Mutating an antibody against a LysR family regulator

The starting design is an antibody Fv that sits across helices, strands and loops of a LysR family transcriptional regulator from Pseudomonadota, gripping mostly with its heavy chain. The target sequence may represent just one domain. All structures and binding outcomes here come from computation, and none has been measured.

Target: MDSLKGMAIFATVVDKGSMAAAAQSLGMTPSAVSQQIRKLESRAQVTLLHRTTRRLTLTEAGEAFYRSCAQMLAIAEEAERRLGEWRDAPVGELRLAAPVGFSGTLITQALKPLLENHRQLRLQLFFQDERIDLVAERIDLAIRVGNLSDSSLVARHLGDWS

Starting design: VH: QVQLPESGPRLVKPSETLSLTCSVSGESIDSANYAWTWIRQHPGKGLEWIGNIRVLGKTSYSPSLKTRLTISIDTSKNQFYLRLNSATAADTAVYYCARRTAFRAGNPDDDPGLDVWGQGTTVTVSS VL: DIVMTQSPLSLPVTPGEPASISCRSSQSLLDDDGNTYLDWYLQKPGQSPQLLIYLVSNRASGVPDRFSGSGSGTYFTLKISRVEAEDVGVYYCMQDDLFLSTFGQGTKVEIK

Backbone model:
Amino acid sequence: MDSLKGMAIFATVVDKGSMAAAAQSLGMTPSAVSQQIRKLESRAQVTLLHRTTRRLTLTEAGEAFYRSCAQMLAIAEEAERRLGEWRDAPVGELRLAAPVGFSGTLITQALKPLLENHRQLRLQLFFQDERIDLVAERIDLAIRVGNLSDSSLVARHLGDWS
Amino acid sequence: QVQLPESGPRLVKPSETLSLTCSVSGESIDSANYAWTWIRQHPGKGLEWIGNIRVLGKTSYSPSLKTRLTISIDTSKNQFYLRLNSATAADTAVYYCARRTAFRAGNPDDDPGLDVWGQGTTVTVSS
Amino acid sequence: DIVMTQSPLSLPVTPGEPASISCRSSQSLLDDDGNTYLDWYLQKPGQSPQLLIYLVSNRASGVPDRFSGSGSGTYFTLKISRVEAEDVGVYYCMQDDLFLSTFGQGTKVEIK
């Protein structure tokens, strides 16, 4: 766990381009930031940053390690974002809209694992034409057929209709 | 010796996308230590900073161009790119690529500004 | 956004005489670490810009010592102690920020 904190600090220094800017972003002092990076270097027995009186550049090892640190941060941020989606969604009810004529059996079979893994989650299906008001009906997810115009909604392609 | 030749179409029609390539030679573009920069100069006018791209595709853009601007990188070709959507006559300029360090260390050895420039390529946006 | 304002915009010079160009920023360029990222560039006729001065006062490699930079806060100066014919071109100051850099309008230096 201590190494994860150090990795995040190191990635922030590279992203911000200075220890002072990273420290400000993290609510730390510049000396605390430097100490965390030295701790990483000492533990790994590897130099990550070239340091002289005013110099700050990455070593070859530092460049490789940064890529790993950046990937770690991206995964952690994605995980936190997904937790927020669960907290903001109705825990007791998932409201799904689909076009008239779309198979309700197909939808319930596809969602069966989700409902079995989350027994307190209930599914409500609305089979309506394209005019359902997603906000007014509190629809959490809509299945649509056709091309989507620009909107603030997030969409994912599920398949082609032939 | 590091060189940064720019290339791309010399004429772009209004509403089309302006696309340019900077080919880096003499060093690897795949480094966390540098920022790869686009700058332009309108006819008879001064220099305008457009933006840059850094390691892992991190970008910084001029606020005035941000909504139309994409800078991207291909480390396998040692190239970085400029795309400017919805071109207008106001985008007619000489376009330069340039290099600087990706750090602000306050050190003469690390912060030499935009120390390497391409030769520039002229792009005209007209019908 | 930081606005960089140069003065004069046109500077006719006589070879052998000194020249001075000023650059003013709309806000202080002094950062939290006590550093100031202010560069000067020269674009000679028909050429790409080239770095002259960085970090206010440091000459780039190969730049003659007749060029000097100074200043702090919001006011900066480039001086040429003895102008030579090869010094003609357009001089730009730039606040050199990795995330958003801004050029001055340029000062055209030409022989009288």

Residues are numbered sequentially along each chain, not by an antibody scheme. Those marked heavy or light belong to the antibody.

In CDR-H1, heavy Asp30 forms a salt bridge with target Arg67, while heavy Ser31, Ala32 and Asn33 hydrogen-bond to target Glu63. In CDR-H2, heavy Val55 and Leu56 rest on target Tyr66, and heavy Lys58 pairs with target Asp15. CDR-H3 runs along target Gly17 and the stretch from Arg54 to Thr57, and light Phe99 leans on target Lys16. Each mutant is compared with its parent, the best design up to that point.

1. True or false: heavy Ala32Gly/Asn107Asp changes binding very little. False; predicted binding deteriorates. In the parent, heavy Ala32 lies against target Glu63, and heavy Asn107 hydrogen-bonds to the backbone of target Arg54. Glycine may make CDR-H1 too flexible, and aspartate cannot donate a hydrogen bond as asparagine can. The mutant has no reliable modelled placement, however, so both explanations are guesses.

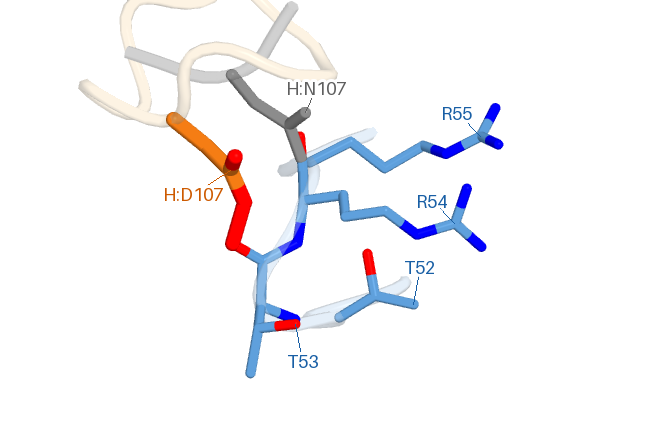
Heavy Asn107Asp near target Thr52 to Arg55, with the old side chain gray, the new one orange and target residues blue. Each close-up shows one of several predicted models, with close polar atoms joined by dashes; the text goes by what most predictions agree on, which may be fewer bonds.

2. Is there any binding benefit from light Tyr54Val? Yes, a predicted benefit, and this mutant becomes the parent. Neither side chain at this framework position keeps contact with the target, so the effect is presumably indirect. CDR-H3 does rearrange: heavy Thr101 meets target Arg55, and heavy Asn107 bonds to the backbone of target Thr52. Heavy Asp110 moves against target Arg54, giving up its salt bridge to target Arg55 and its bond to the target Leu56 backbone. These exchanges do not clearly explain the gain.

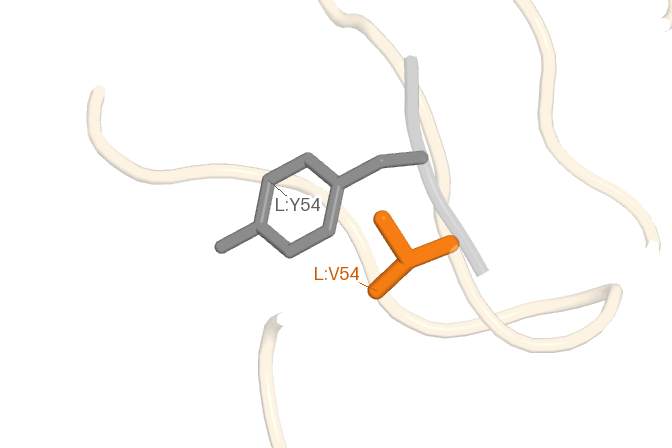
Light Tyr54Val, with no target residue close enough to be drawn.

3. Could heavy Ser31Thr/Asn107Ser cost the antibody some of its grip? No, the modelled grip tightens, and both mutations are kept. Heavy Thr31 retains the hydroxyl bond to target Glu63, and its branched side chain may steady CDR-H1. Heavy Ser107 lets go of target Thr52, and heavy Asp110 loses a bond to the target Arg55 backbone. With no contact gained, the source of the improvement is unclear.

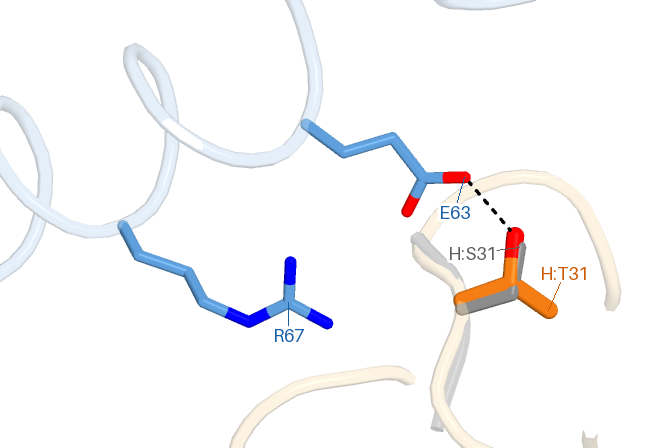
Heavy Ser31Thr beside target Glu63 and Arg67.

4. True or false: heavy Thr31Ile/Thr101Tyr leaves binding much as it is. False; predicted binding deteriorates sharply. Heavy Tyr101 stays against target Arg55 and adds a bond to the target Leu56 backbone. But heavy Ile31 has no hydroxyl and only grazes target Glu63. Heavy Ala32 and Asn33 also lose their bonds to that glutamate, and heavy Asp30 parts from target Arg67. The collapse of this polar network is a plausible cause, though the tyrosine may share the blame.

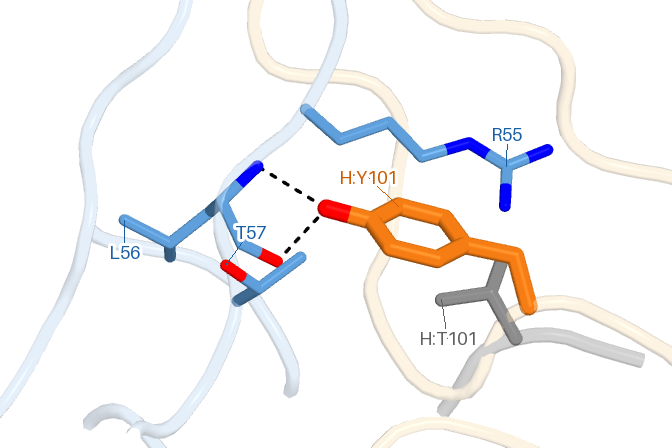
Heavy Thr101Tyr beside target Arg55, Leu56 and Thr57.

5. Does heavy Thr101Tyr/Ser107Asp bring any benefit? None. It is a serious liability in the prediction. Heavy Tyr101 again reaches the target Leu56 backbone, heavy Asp107 merely brushes target Thr52 and Thr53, and heavy Arg104 comes away from target Ser18. The larger ring may displace CDR-H3, but each mutation has now appeared in another losing pair, so neither can be singled out.

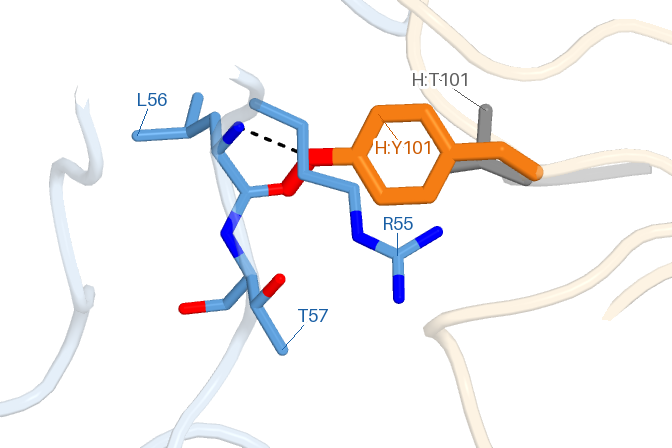
Heavy Thr101Tyr near target Arg55, Leu56 and Thr57, with the parent overlaid on the new pose.

6. Could heavy Asp110Gln with light Phe99Tyr weaken the hold? Yes, the computed hold loosens greatly. Heavy Asp110 lies against target Arg54 and Arg55, whereas the neutral glutamine keeps only Arg55. Light Tyr99 trades the phenylalanine's contact with target Lys16 for a bond to the target Asp15 backbone. Removing a negative charge beside these arginines probably hurts, as may the lost ring packing.

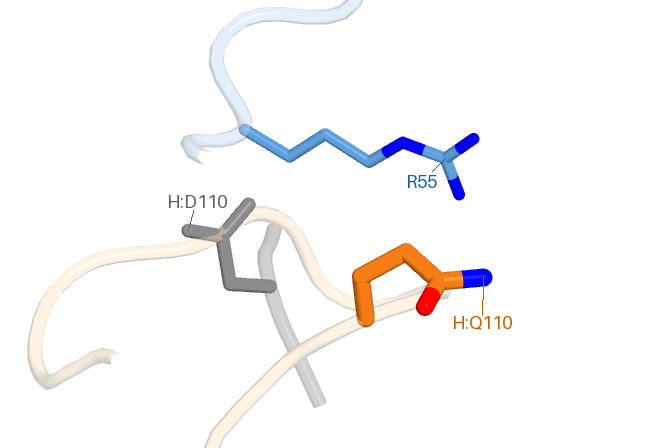
Heavy Asp110Gln beside target Arg55, with the parent overlaid on the new pose.

7. True or false: heavy Phe103Trp with light Asp33Arg makes little difference. False; predicted binding is far poorer. Heavy Phe103 normally nestles against target Gly17, Leu56 and Leu58, while light Asp33 just skims target Ala20. Tryptophan may be too large for that hydrophobic patch, and the charge reversal may also matter. The mutant's position on the target is too uncertain to tell.

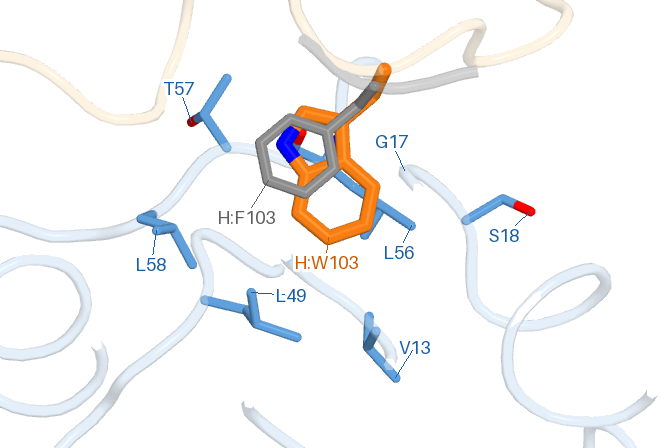
Heavy Phe103Trp among target Val13, Gly17, Leu49, Leu56 and Leu58.

8. Is anything gained from heavy Arg104Gln/Ser107Asp? No, predicted binding falls steeply. Heavy Gln104 preserves the arginine's backbone bond with target Gly17 and its contact with target Ser18, and heavy Asp107 settles against target Thr53. Heavy Arg54 even gains a bond to the target Val14 backbone. The contacts do not account for the loss, although both mutations make CDR-H3 more negative, and heavy Asp107 keeps turning up in poorer mutants.

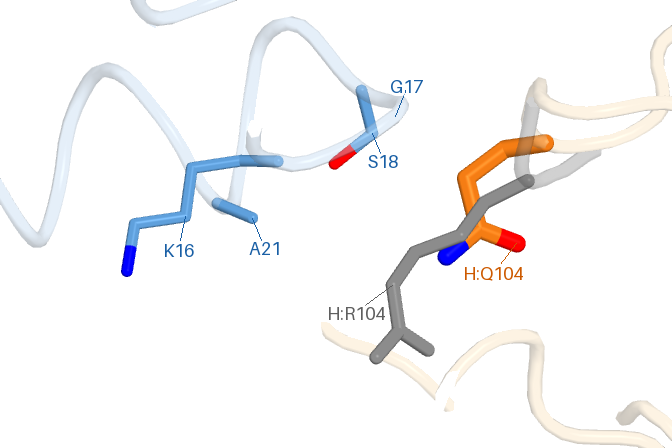
Heavy Arg104Gln near target Lys16, Gly17, Ser18 and Ala21.

9. Could heavy Ala32Tyr cost some grip? Yes, the modelled grip loosens. The backbone bond to target Glu63 survives, and the new ring touches target Val14, Leu58 and Tyr66. More contact is therefore no guarantee of a better design. The ring may be an awkward fit here, though the contacts reveal no obvious defect.

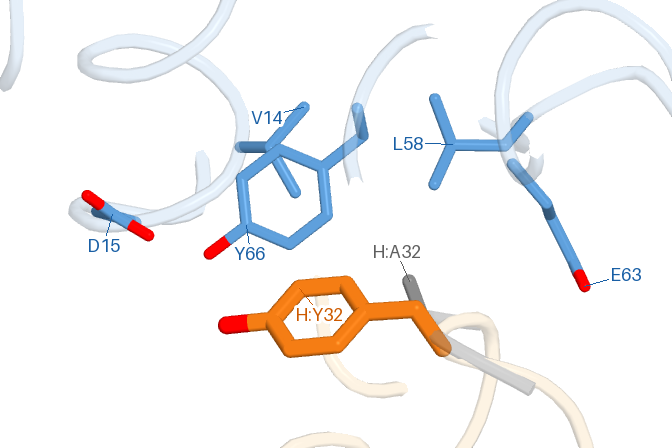
Heavy Ala32Tyr among target Val14, Leu58, Glu63 and Tyr66.

10. True or false: heavy Asp30Glu/Arg54Lys hardly affects binding. False; predicted binding declines, even though both charges are conserved. Heavy Lys54 bonds to the backbone of target Asp15, which the arginine only brushed. But the longer heavy Glu30 fails to keep the salt bridge to target Arg67, and heavy Val55 leaves target Tyr66. The salt bridge seems to depend on side-chain length as well as charge.

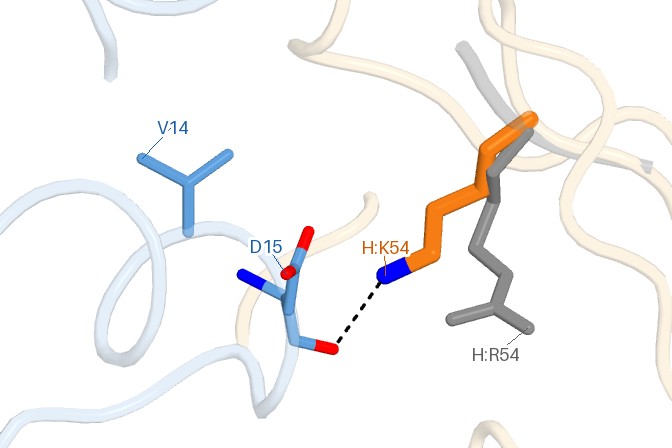
Heavy Arg54Lys near target Val14 and Asp15, with the parent overlaid on the new pose.

11. Is there any benefit from heavy Leu56Gly/Phe103Val? None. The pair is a major predicted liability, and no dependable pose emerges. In the parent, heavy Leu56 covers target Tyr66, and heavy Phe103 covers target Gly17, Leu56 and Leu58. Shrinking both probably removes too much hydrophobic packing, but their shares cannot be separated.

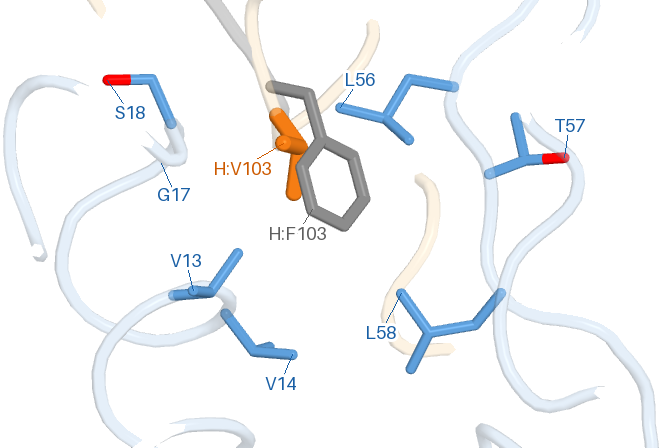
Heavy Phe103Val near target Val13, Gly17, Leu56 and Leu58.

12. Could heavy Ala32Tyr/Gly106Glu loosen the grip? No, the predicted grip tightens, and this becomes the parent. Heavy Tyr32 now lies against target Leu58, Glu63 and Tyr66 and hydrogen-bonds to target Arg67, while heavy Val55 slips off Tyr66. Where heavy Gly106 made no lasting contact, glutamate reaches target Ser18, Met19 and Leu56 and bonds to the Met19 backbone. Since the tyrosine alone set this same parent back, the glutamate makes the difference. Its carboxylate probably suits the exposed backbone NH at the start of a helix.

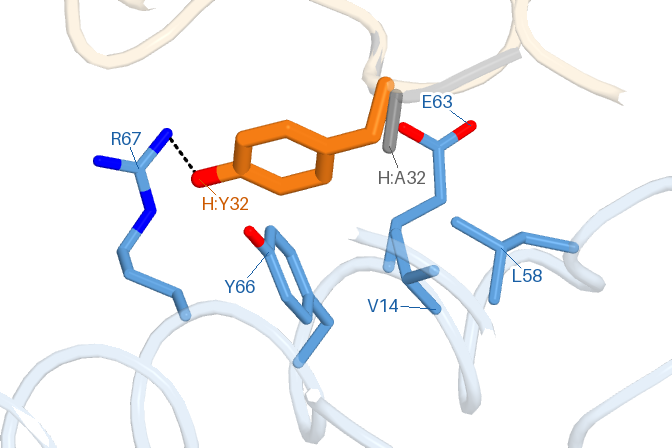
Heavy Ala32Tyr near target Leu58, Glu63, Tyr66 and Arg67.

13. True or false: heavy Tyr32Ala with light Asp32His changes binding very little. False; predicted binding improves, and both are carried forward. The restored heavy Ala32 gives up the ring's wider contacts but keeps its backbone bond to target Glu63 and still touches target Tyr66, to which heavy Val55 returns. Light His32 rests against target Gln24, replacing the aspartate's hydrogen bond. The result fits the earlier preference for alanine, though the histidine may contribute too.

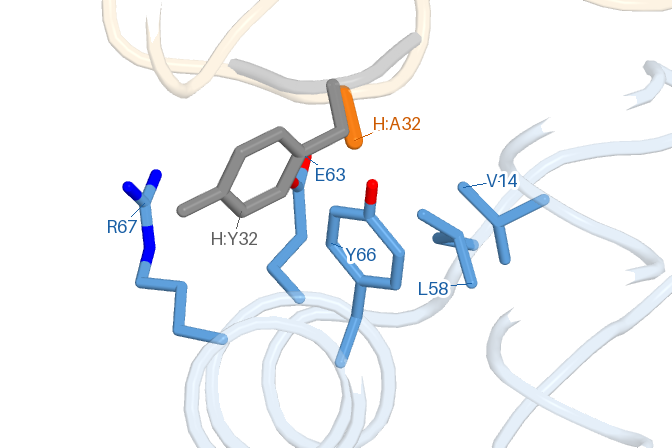
Heavy Tyr32Ala near target Leu58, Glu63, Tyr66 and Arg67.

14. Does heavy Phe103Gln/Ser107Gly offer any advantage? No, it carries a large predicted penalty. Heavy Phe103 spans target Gly17, Leu49, Leu56, Thr57 and Leu58, and glutamine replaces all that with a bond to the Leu56 backbone. Heavy Gly107 loses only a glancing contact with target Arg51. Placing a polar side chain on the leucine-rich patch is the likelier problem.

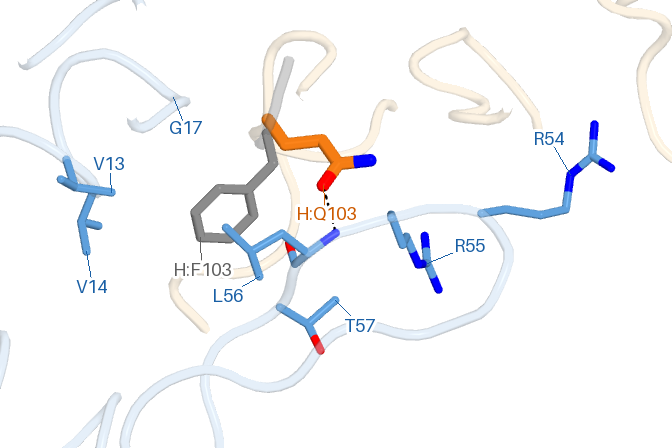
Heavy Phe103Gln near target Gly17, Arg55, Leu56 and Thr57.

15. Could heavy Asn33Glu with light Arg59Ser cost the antibody its hold? Yes, the computed hold is much weaker. Heavy Asn33 bonds to target Glu63 and the target Leu58 backbone, whereas the glutamate only touches target Thr57. It lacks the amide's donor group and would be expected to repel Glu63. Light Arg59 had only a marginal contact with target Arg54, which serine drops, so the heavy mutation is the stronger suspect.

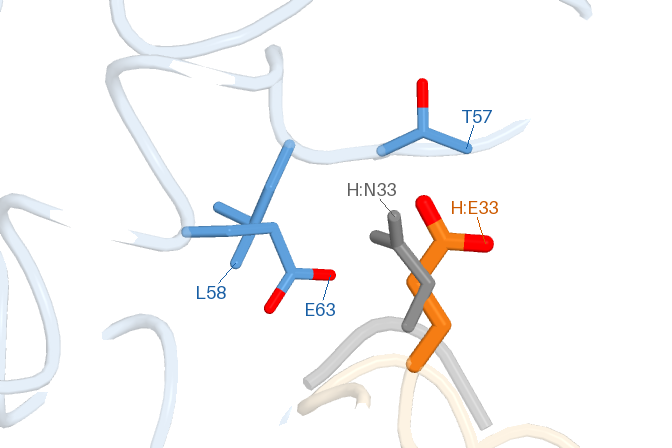
Heavy Asn33Glu beside target Thr57, Leu58 and Glu63.

16. True or false: heavy Glu106Gln has little effect on binding. False; predicted binding worsens. Glutamine still touches target Leu56 but loses target Ser18 and the bond to the target Met19 backbone. Heavy Asp110 also loses a salt bridge with target Arg51. The two side chains are almost the same size, which suggests that the negative charge is what suits this site.

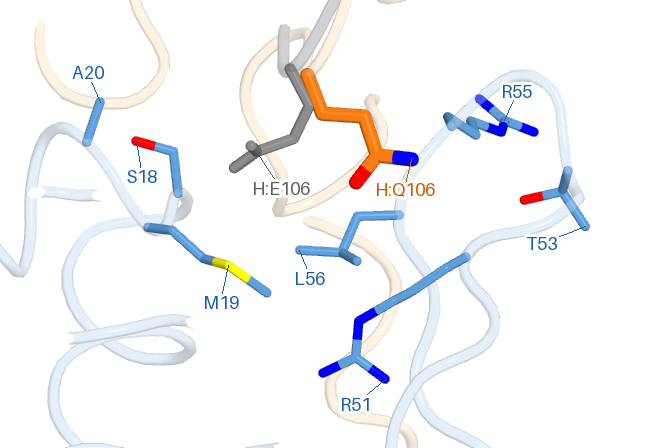
Heavy Glu106Gln near target Ser18, Met19, Ala20 and Leu56.

The best design overall is mutant 13, which carries heavy Ser31Thr/Gly106Glu/Asn107Ser and light Asp32His/Tyr54Val. It is predicted to bind far better than the starting design, with a confidently modelled interface.

Final design: VH: QVQLPESGPRLVKPSETLSLTCSVSGESIDTANYAWTWIRQHPGKGLEWIGNIRVLGKTSYSPSLKTRLTISIDTSKNQFYLRLNSATAADTAVYYCARRTAFRAESPDDDPGLDVWGQGTTVTVSS VL: DIVMTQSPLSLPVTPGEPASISCRSSQSLLDHDGNTYLDWYLQKPGQSPQLLIVLVSNRASGVPDRFSGSGSGTYFTLKISRVEAEDVGVYYCMQDDLFLSTFGQGTKVEIK

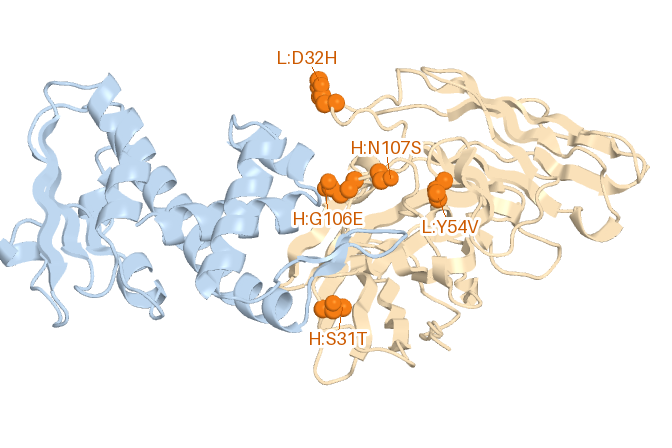
The whole final complex, with the target pale blue, the antibody pale orange and side chains that differ from the start shown as orange spheres.

What does this target want from a binder? Around target Glu63 and Arg67, the predictions favor short polar side chains: aspartate at heavy 30, a hydroxyl at heavy 31 and asparagine at heavy 33, with a compact alanine at heavy 32. They favor hydrophobic cover, from heavy Phe103 on the patch around target Leu56 and Leu58 and from heavy Val55 and Leu56 on target Tyr66. The best isolated evidence at the interface supports glutamate at heavy 106, facing the target Met19 backbone. In the final model, heavy Asp110 and Asp115 also pair with target Arg51 and Arg55, and heavy Lys58 with target Asp15. Away from the interface, valine is preferred to tyrosine at light 54.

The predictions argue against a bulky ring at heavy 32 and a neutral amide at heavy 106. On the less certain evidence of paired mutations, they also discourage replacing heavy Phe103, disturbing the hydrogen bonds to target Glu63, neutralizing heavy Asp110, and introducing tyrosine at heavy 101 or aspartate at heavy 107.